# Fitting a minibinder to YjbR

The target is the YjbR protein from Actinomycetes, or possibly one domain of it: MTGESDDSDVVDPRIVARIRAICTGFPEVVEQRAWVGDRWRIRAATFAHVLLVSHGAPASYARAIGSDDIAVPVLTFSSAPPEIDALERIGLPFFRPRWSASVLGMVLPDPAAIDWDEVVELLTESYCLRAPCRLAALVDRPGD

The starting design is a helical minibinder of 87 residues: MSKEELKKEIKELQKELIKLQEEIARLYKEKNTERLKEVHKNSSEALRVLKKQVHTVDKKNRDELIDLIVLRYRVIKVMKMYIKEVQ

The site is largely acidic. On one side lie the target's P82, E83 and D85, followed by R89 and a nonpolar patch around I90 and F94. On the other is an acidic stretch from D115 to E125, near the loop containing P142. The binder meets this surface with its second and third helices.

All structures and outcomes here are model predictions, and none has been checked by experiment. Each mutant is built on the best design so far and compared with it.

## The edges near D115 and P82

K80L is predicted to leave binding about the same. The binder's lysine rests against the target's D115, and leucine does likewise, so the charge seems dispensable here. The starting design stays.

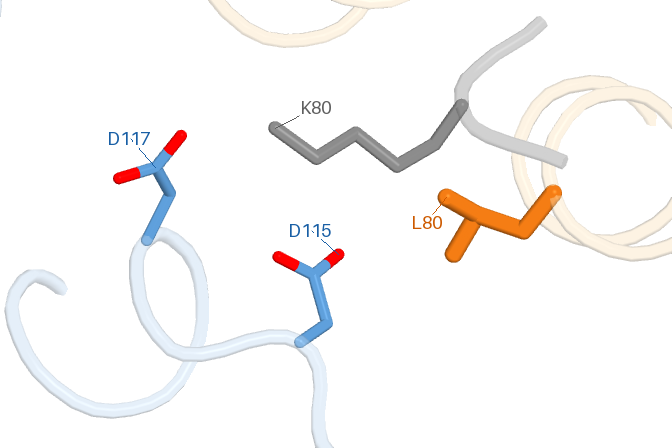
K80L beside the target's D115 and D117, with the old side chain in gray, the new one in orange and target residues in blue. Here and below, any dashes link polar atoms that lie close in one sampled model; the description keeps to bonds found in a majority of the models.

V54L brings a large predicted improvement in binding. Both side chains touch the target's P82, but leucine reaches farther and may sit better against the proline ring. Nearby, the binder's H55 gains a hydrogen bond to the target's E83, and its R62 pairs with D85. L54 is carried forward.

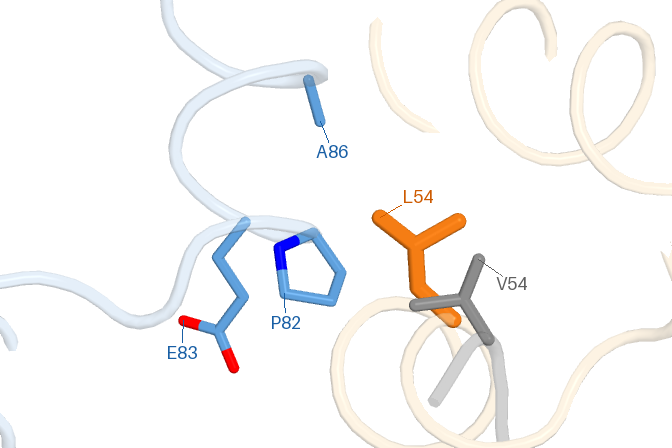
V54L with the target's P82, E83 and A86.

R48M+L54V is predicted to impair binding severely. Methionine keeps the arginine's contact with the target's E121 and P142 but cannot form its salt bridge to E121. Restoring valine also removes the new H55 and R62 interactions, and that reversal alone could explain the drop.

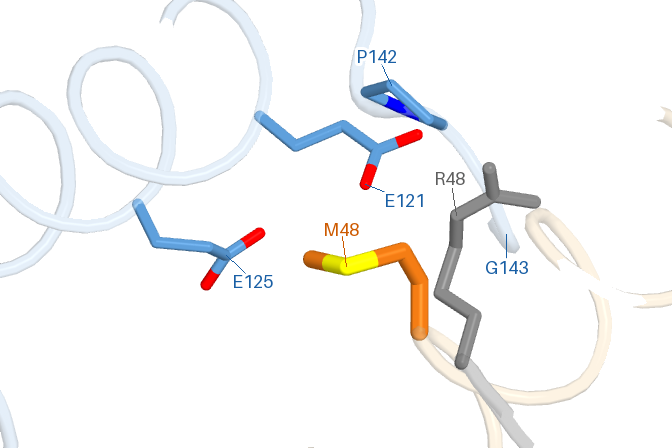
R48M with the target's E121, E125, P142 and G143.

## Around P82, D85 and R89

With I66R, predicted binding falls sharply. Isoleucine lies against the target's A86 and R89, whereas arginine brings a positive charge close to R89. Repulsion is a likely cause, and the binder's D63 also loses its salt bridge to R89.

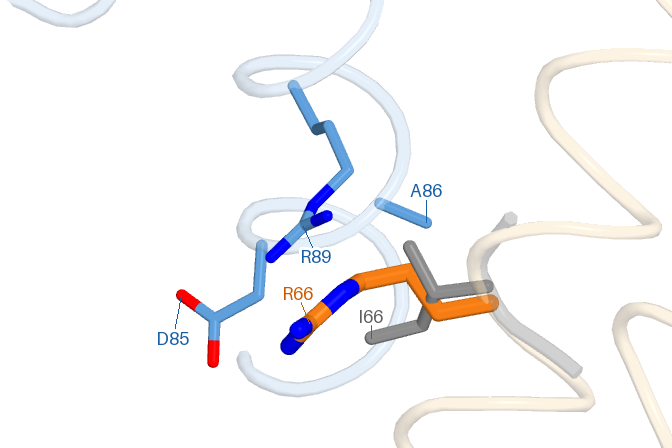
I66R with the target's D85, A86 and R89.

L54S is predicted to impair binding. The small, polar serine hardly reaches the target's P82, and the binder's H55 and R62 lose their polar links, as they do with valine. Leucine may help by positioning its neighbors as well as by covering the proline.

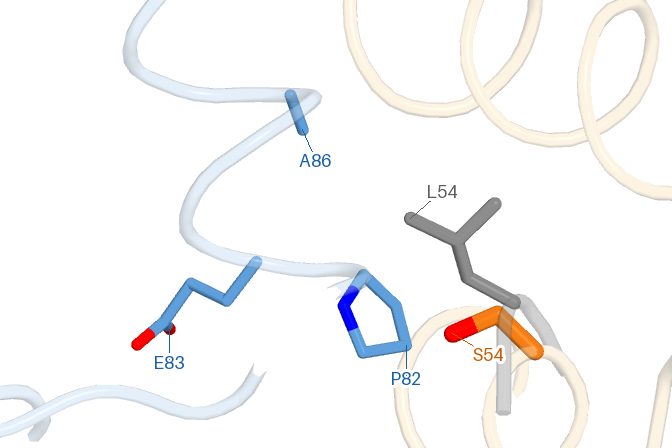
L54S with the target's P82, E83 and A86.

V70S causes a large loss in predicted binding. Valine nestles against the target's R89 and I90, while serine only grazes them. A small hydroxyl-bearing side chain is probably a poor substitute for this nonpolar contact.

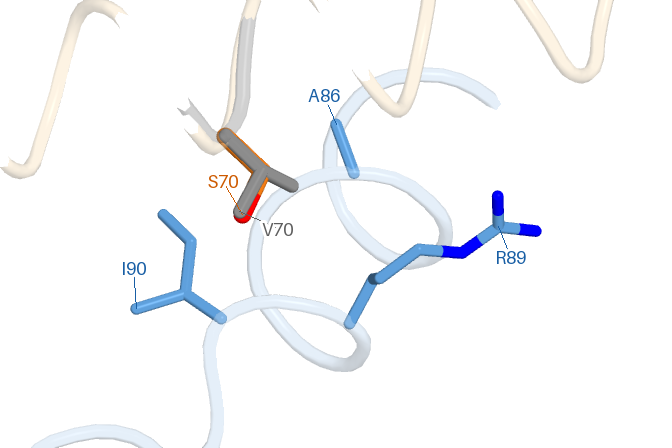
V70S with the target's A86, R89 and I90.

R62K makes little predicted difference to binding. Lysine preserves the salt bridge to the target's D85, suggesting that either positive residue can serve. The binder keeps R62.

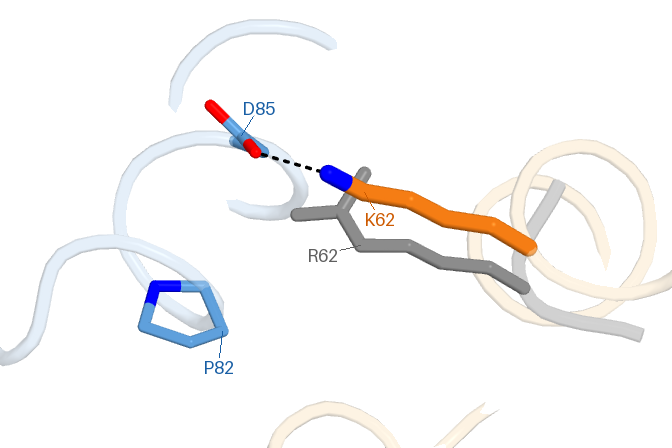
R62K with the target's P82 and D85.

## From R89 to the acidic stretch

D63W+K77R is predicted to impair binding greatly. Tryptophan lies against the target's D85 and R89 but gives up the aspartate's salt bridge to R89. Arginine at 77 hydrogen-bonds to the backbone of the target's L92, abandoning the lysine's pairing with D115 and E118. Either loss of charge pairing could be responsible.

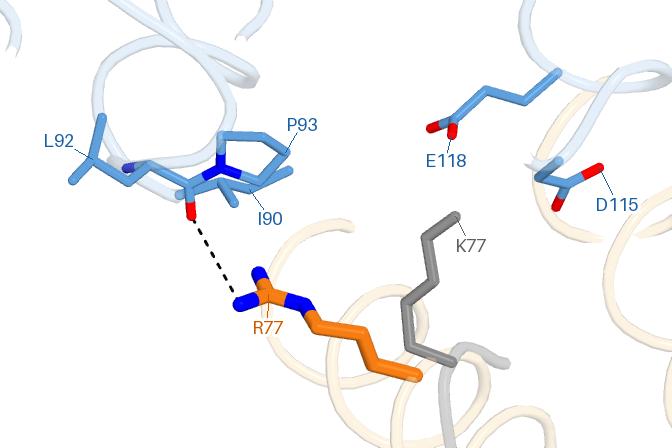
K77R with the target's I90, L92, P93, D115 and E118.

Predicted binding weakens with K80R. In the best design so far, K80 forms salt bridges with the target's D115 and D117. Arginine still touches D115 but bonds to the backbone of I114, and the binder's K77 loses its own bridge to D115. Since leucine was tolerated earlier, the trouble may be this rearrangement more than the lysine's missing bridges.

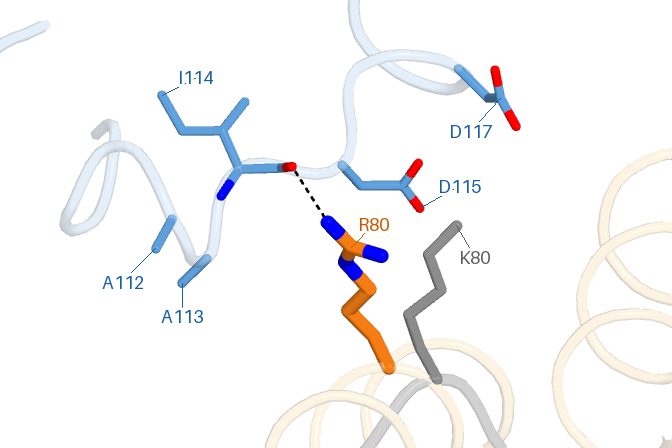
K80R with the target's I114, D115 and D117.

## The E121 face and the I90 patch

R48Y+Y73W is predicted to improve binding. Tyrosine at 48 gives up the salt bridge to the target's E121, but spreads over E121, E125 and P142 and hydrogen-bonds to E125. Tryptophan at 73 retains contact with I90 and F94 and the hydrogen bond to E118, while extending to P93. Both aromatics offer a broad surface with a hydrogen-bond donor, which plausibly suits patches mixing nonpolar and acidic groups.

Elsewhere, the binder's H40 engages the target's D115 and D117, and its K51 pairs with E121. This mutant alone cannot apportion the credit, and both mutations are carried forward.

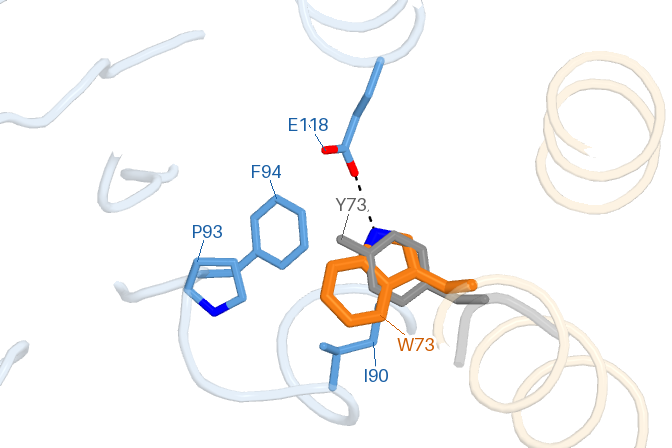
Y73W with the target's I90, P93, F94 and E118.

Y48G+V70Q lowers predicted binding. Glycine removes the ring and its hydrogen bond, leaving only a faint contact with the target's E121. Glutamine still touches I90 and bonds to the backbone of R89, but the binder's D67 loses its salt bridge to R89. The two effects cannot be separated.

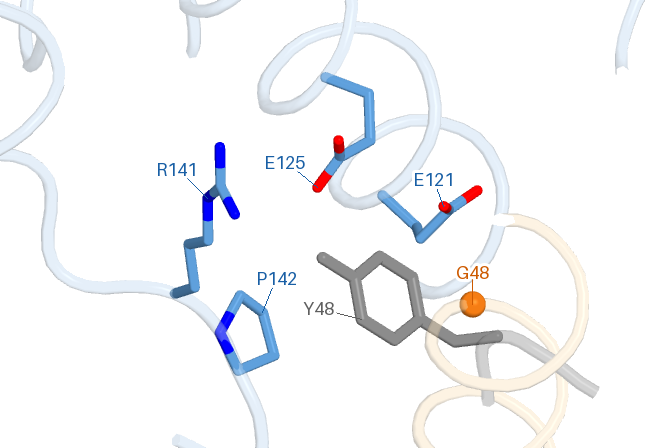
Y48G with the target's E121, E125, R141 and P142.

Y48T+L54M is also predicted to impair binding. Threonine hydrogen-bonds to the target's E121 and touches P142, but falls short of E125. Methionine keeps the contact with P82 and adds E83. Lost coverage at 48 is a plausible cause, though methionine may contribute.

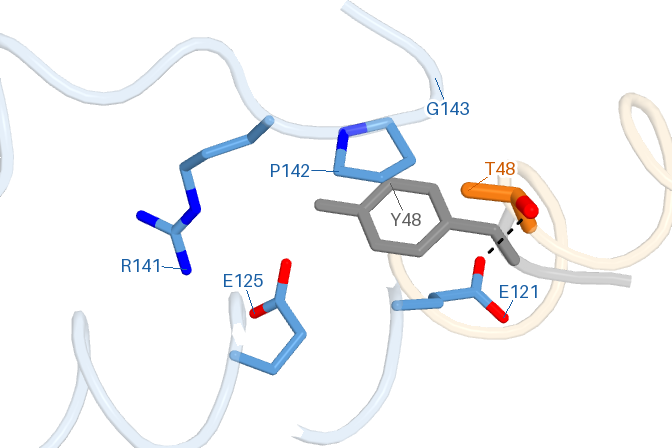
Y48T with the target's E121, E125, P142 and G143.

For S44R, predicted binding is essentially unchanged. Serine merely brushes the target's E121, while arginine forms salt bridges with D115, E118 and E121. The contacts do not explain why this brings no gain, although exposed charge pairs often barely repay the cost of displacing water. S44 stays.

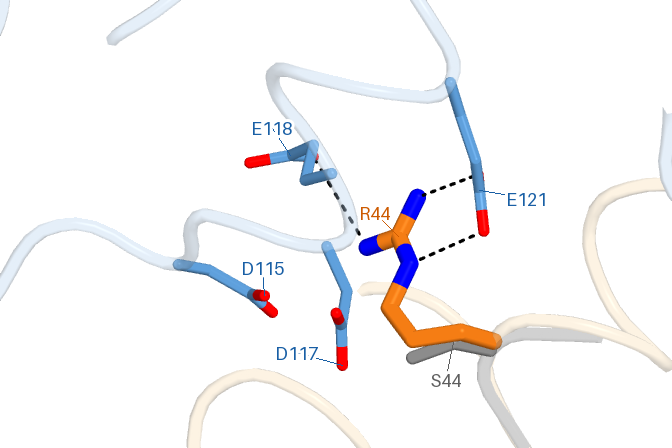
S44R with the target's D115, D117, E118 and E121.

Y48R is predicted to weaken binding. Arginine regains its salt bridge to the target's E121 but loses the tyrosine's hold on E125, and the binder's H40 lets go of D115 and D117. Because W73 remains, this mutant shows that the tyrosine makes its own contribution in the model.

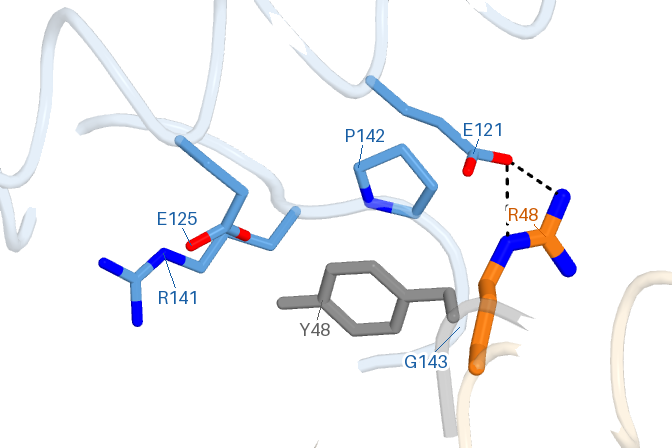
Y48R with the target's E121, E125, R141 and P142.

Y48H+R62Y reduces predicted binding. Histidine touches the target's P142 and G143 but not E121 or E125, so a ring alone may be insufficient at 48. Tyrosine at 62 hydrogen-bonds to D85, where the arginine by now only skims P82. Neither mutation is tested alone.

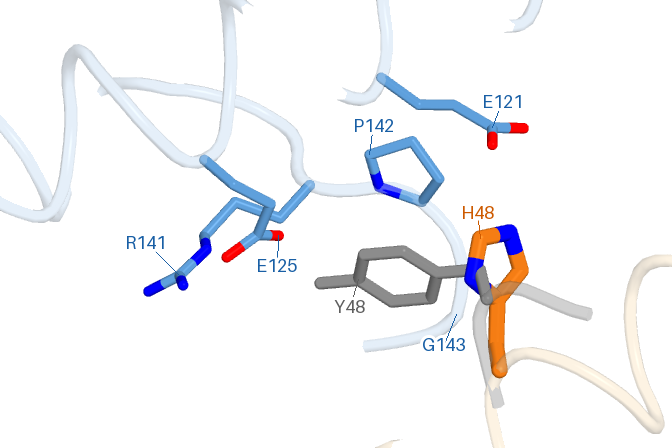
Y48H with the target's E121, E125, P142 and G143.

V70Q+W73R is predicted to impair binding heavily. Glutamine keeps contact with the target's I90 but not R89. Arginine at 73 touches F94 and pairs with E118, yet leaves the tryptophan's contacts with I90 and P93 behind. Together, these polar replacements probably leave the nonpolar patch poorly covered.

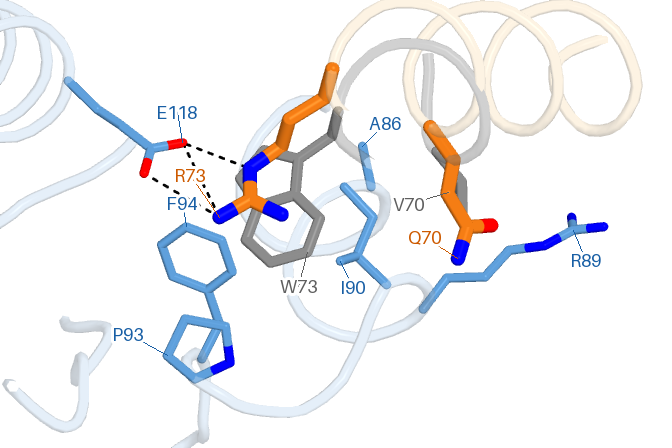
V70Q+W73R with the target's R89, I90, P93, F94 and E118.

## Between E83 and E125

With Y48L+K51I, predicted binding deteriorates greatly. The pair removes the groups that hydrogen-bond to the target's E125 and form a salt bridge with E121, which may leave those acids facing only hydrocarbon. The model cannot place this binder reliably, so its new contacts are unknown.

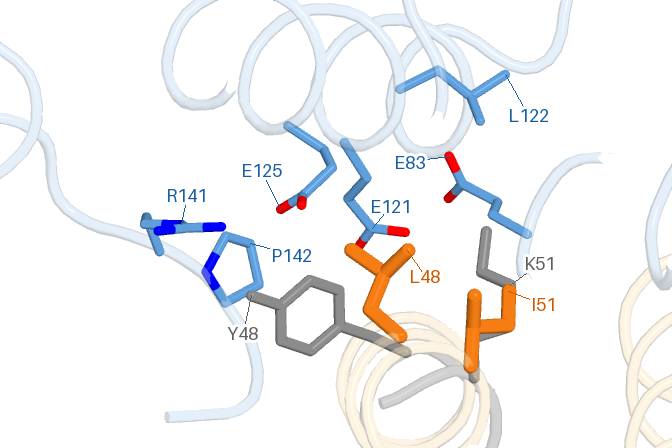
Y48L+K51I with the target's E83, E121, E125 and P142.

Y48H+K52E produces a steep decline in predicted binding. Histidine makes only glancing contact with the target's P142 and G143. Lysine at 52 bridged E83 and E125, whereas glutamate finds no stable partner. The decline exceeds that of the other Y48H mutant, which suggests, without isolating it, a cost for placing an acid among acids.

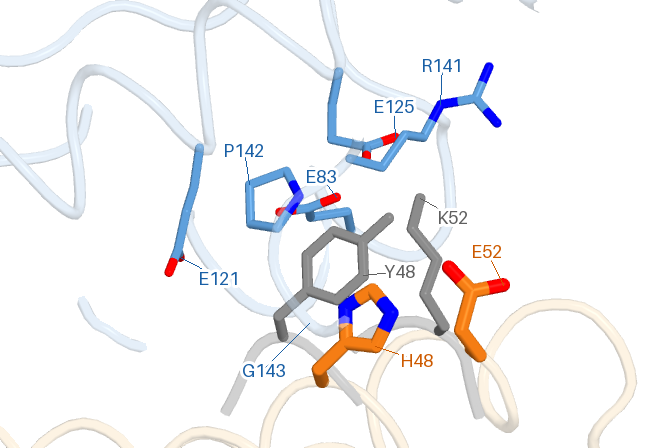
Y48H+K52E with the target's E83, E121, E125, R141 and P142.

## The rim at P142 and A113

E45L+K84R is predicted to improve binding. The binder's E45 had no lasting contact, while leucine settles against the target's P142 and G143. Arginine at 84 lies against A113, which lysine scarcely reached. Both add contact with small, uncharged residues, and either could account for the gain. Both are kept.

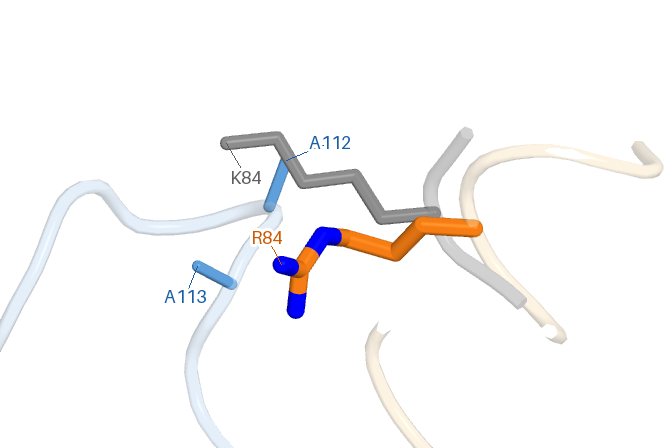
K84R with the target's A112 and A113.

## What YjbR wants from a binder

The best design overall carries E45L+R48Y+V54L+Y73W+K84R. Its predicted binding is far better than that of the starting design, and its interface is modelled with confidence.

Its sequence is: MSKEELKKEIKELQKELIKLQEEIARLYKEKNTERLKEVHKNSSLALYVLKKQLHTVDKKNRDELIDLIVLRWRVIKVMKMYIREVQ

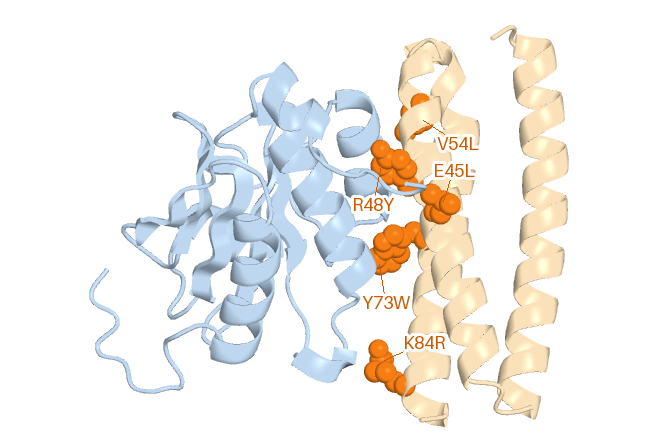
The final complex, with the target in pale blue, the binder in pale orange and side chains that differ from the start as orange spheres.

The predictions favor nonpolar side chains over the target's nonpolar spots: leucine at binder position 54 against P82, isoleucine at 66 by A86 and R89, and valine at 70 against I90. Tyrosine is preferred at 48, where it spans E121, E125 and P142. W73 over the I90 patch, and L45 and R84 at the rim, belong to the favored design, though each was introduced only as part of a pair.

Around these, the predictions favor keeping complementary charges, with evidence mostly from combined mutations. The binder's K51, K52 and K77 face the target's acids, and its D63 and D67 face R89.

They disfavor serine at 54 or 70, arginine at 66 or 80, and probably an acid at 52 or a purely nonpolar pair at 48 and 51. Extra salt bridges from position 44 bring no predicted benefit, so an acidic surface does not reward every added positive charge.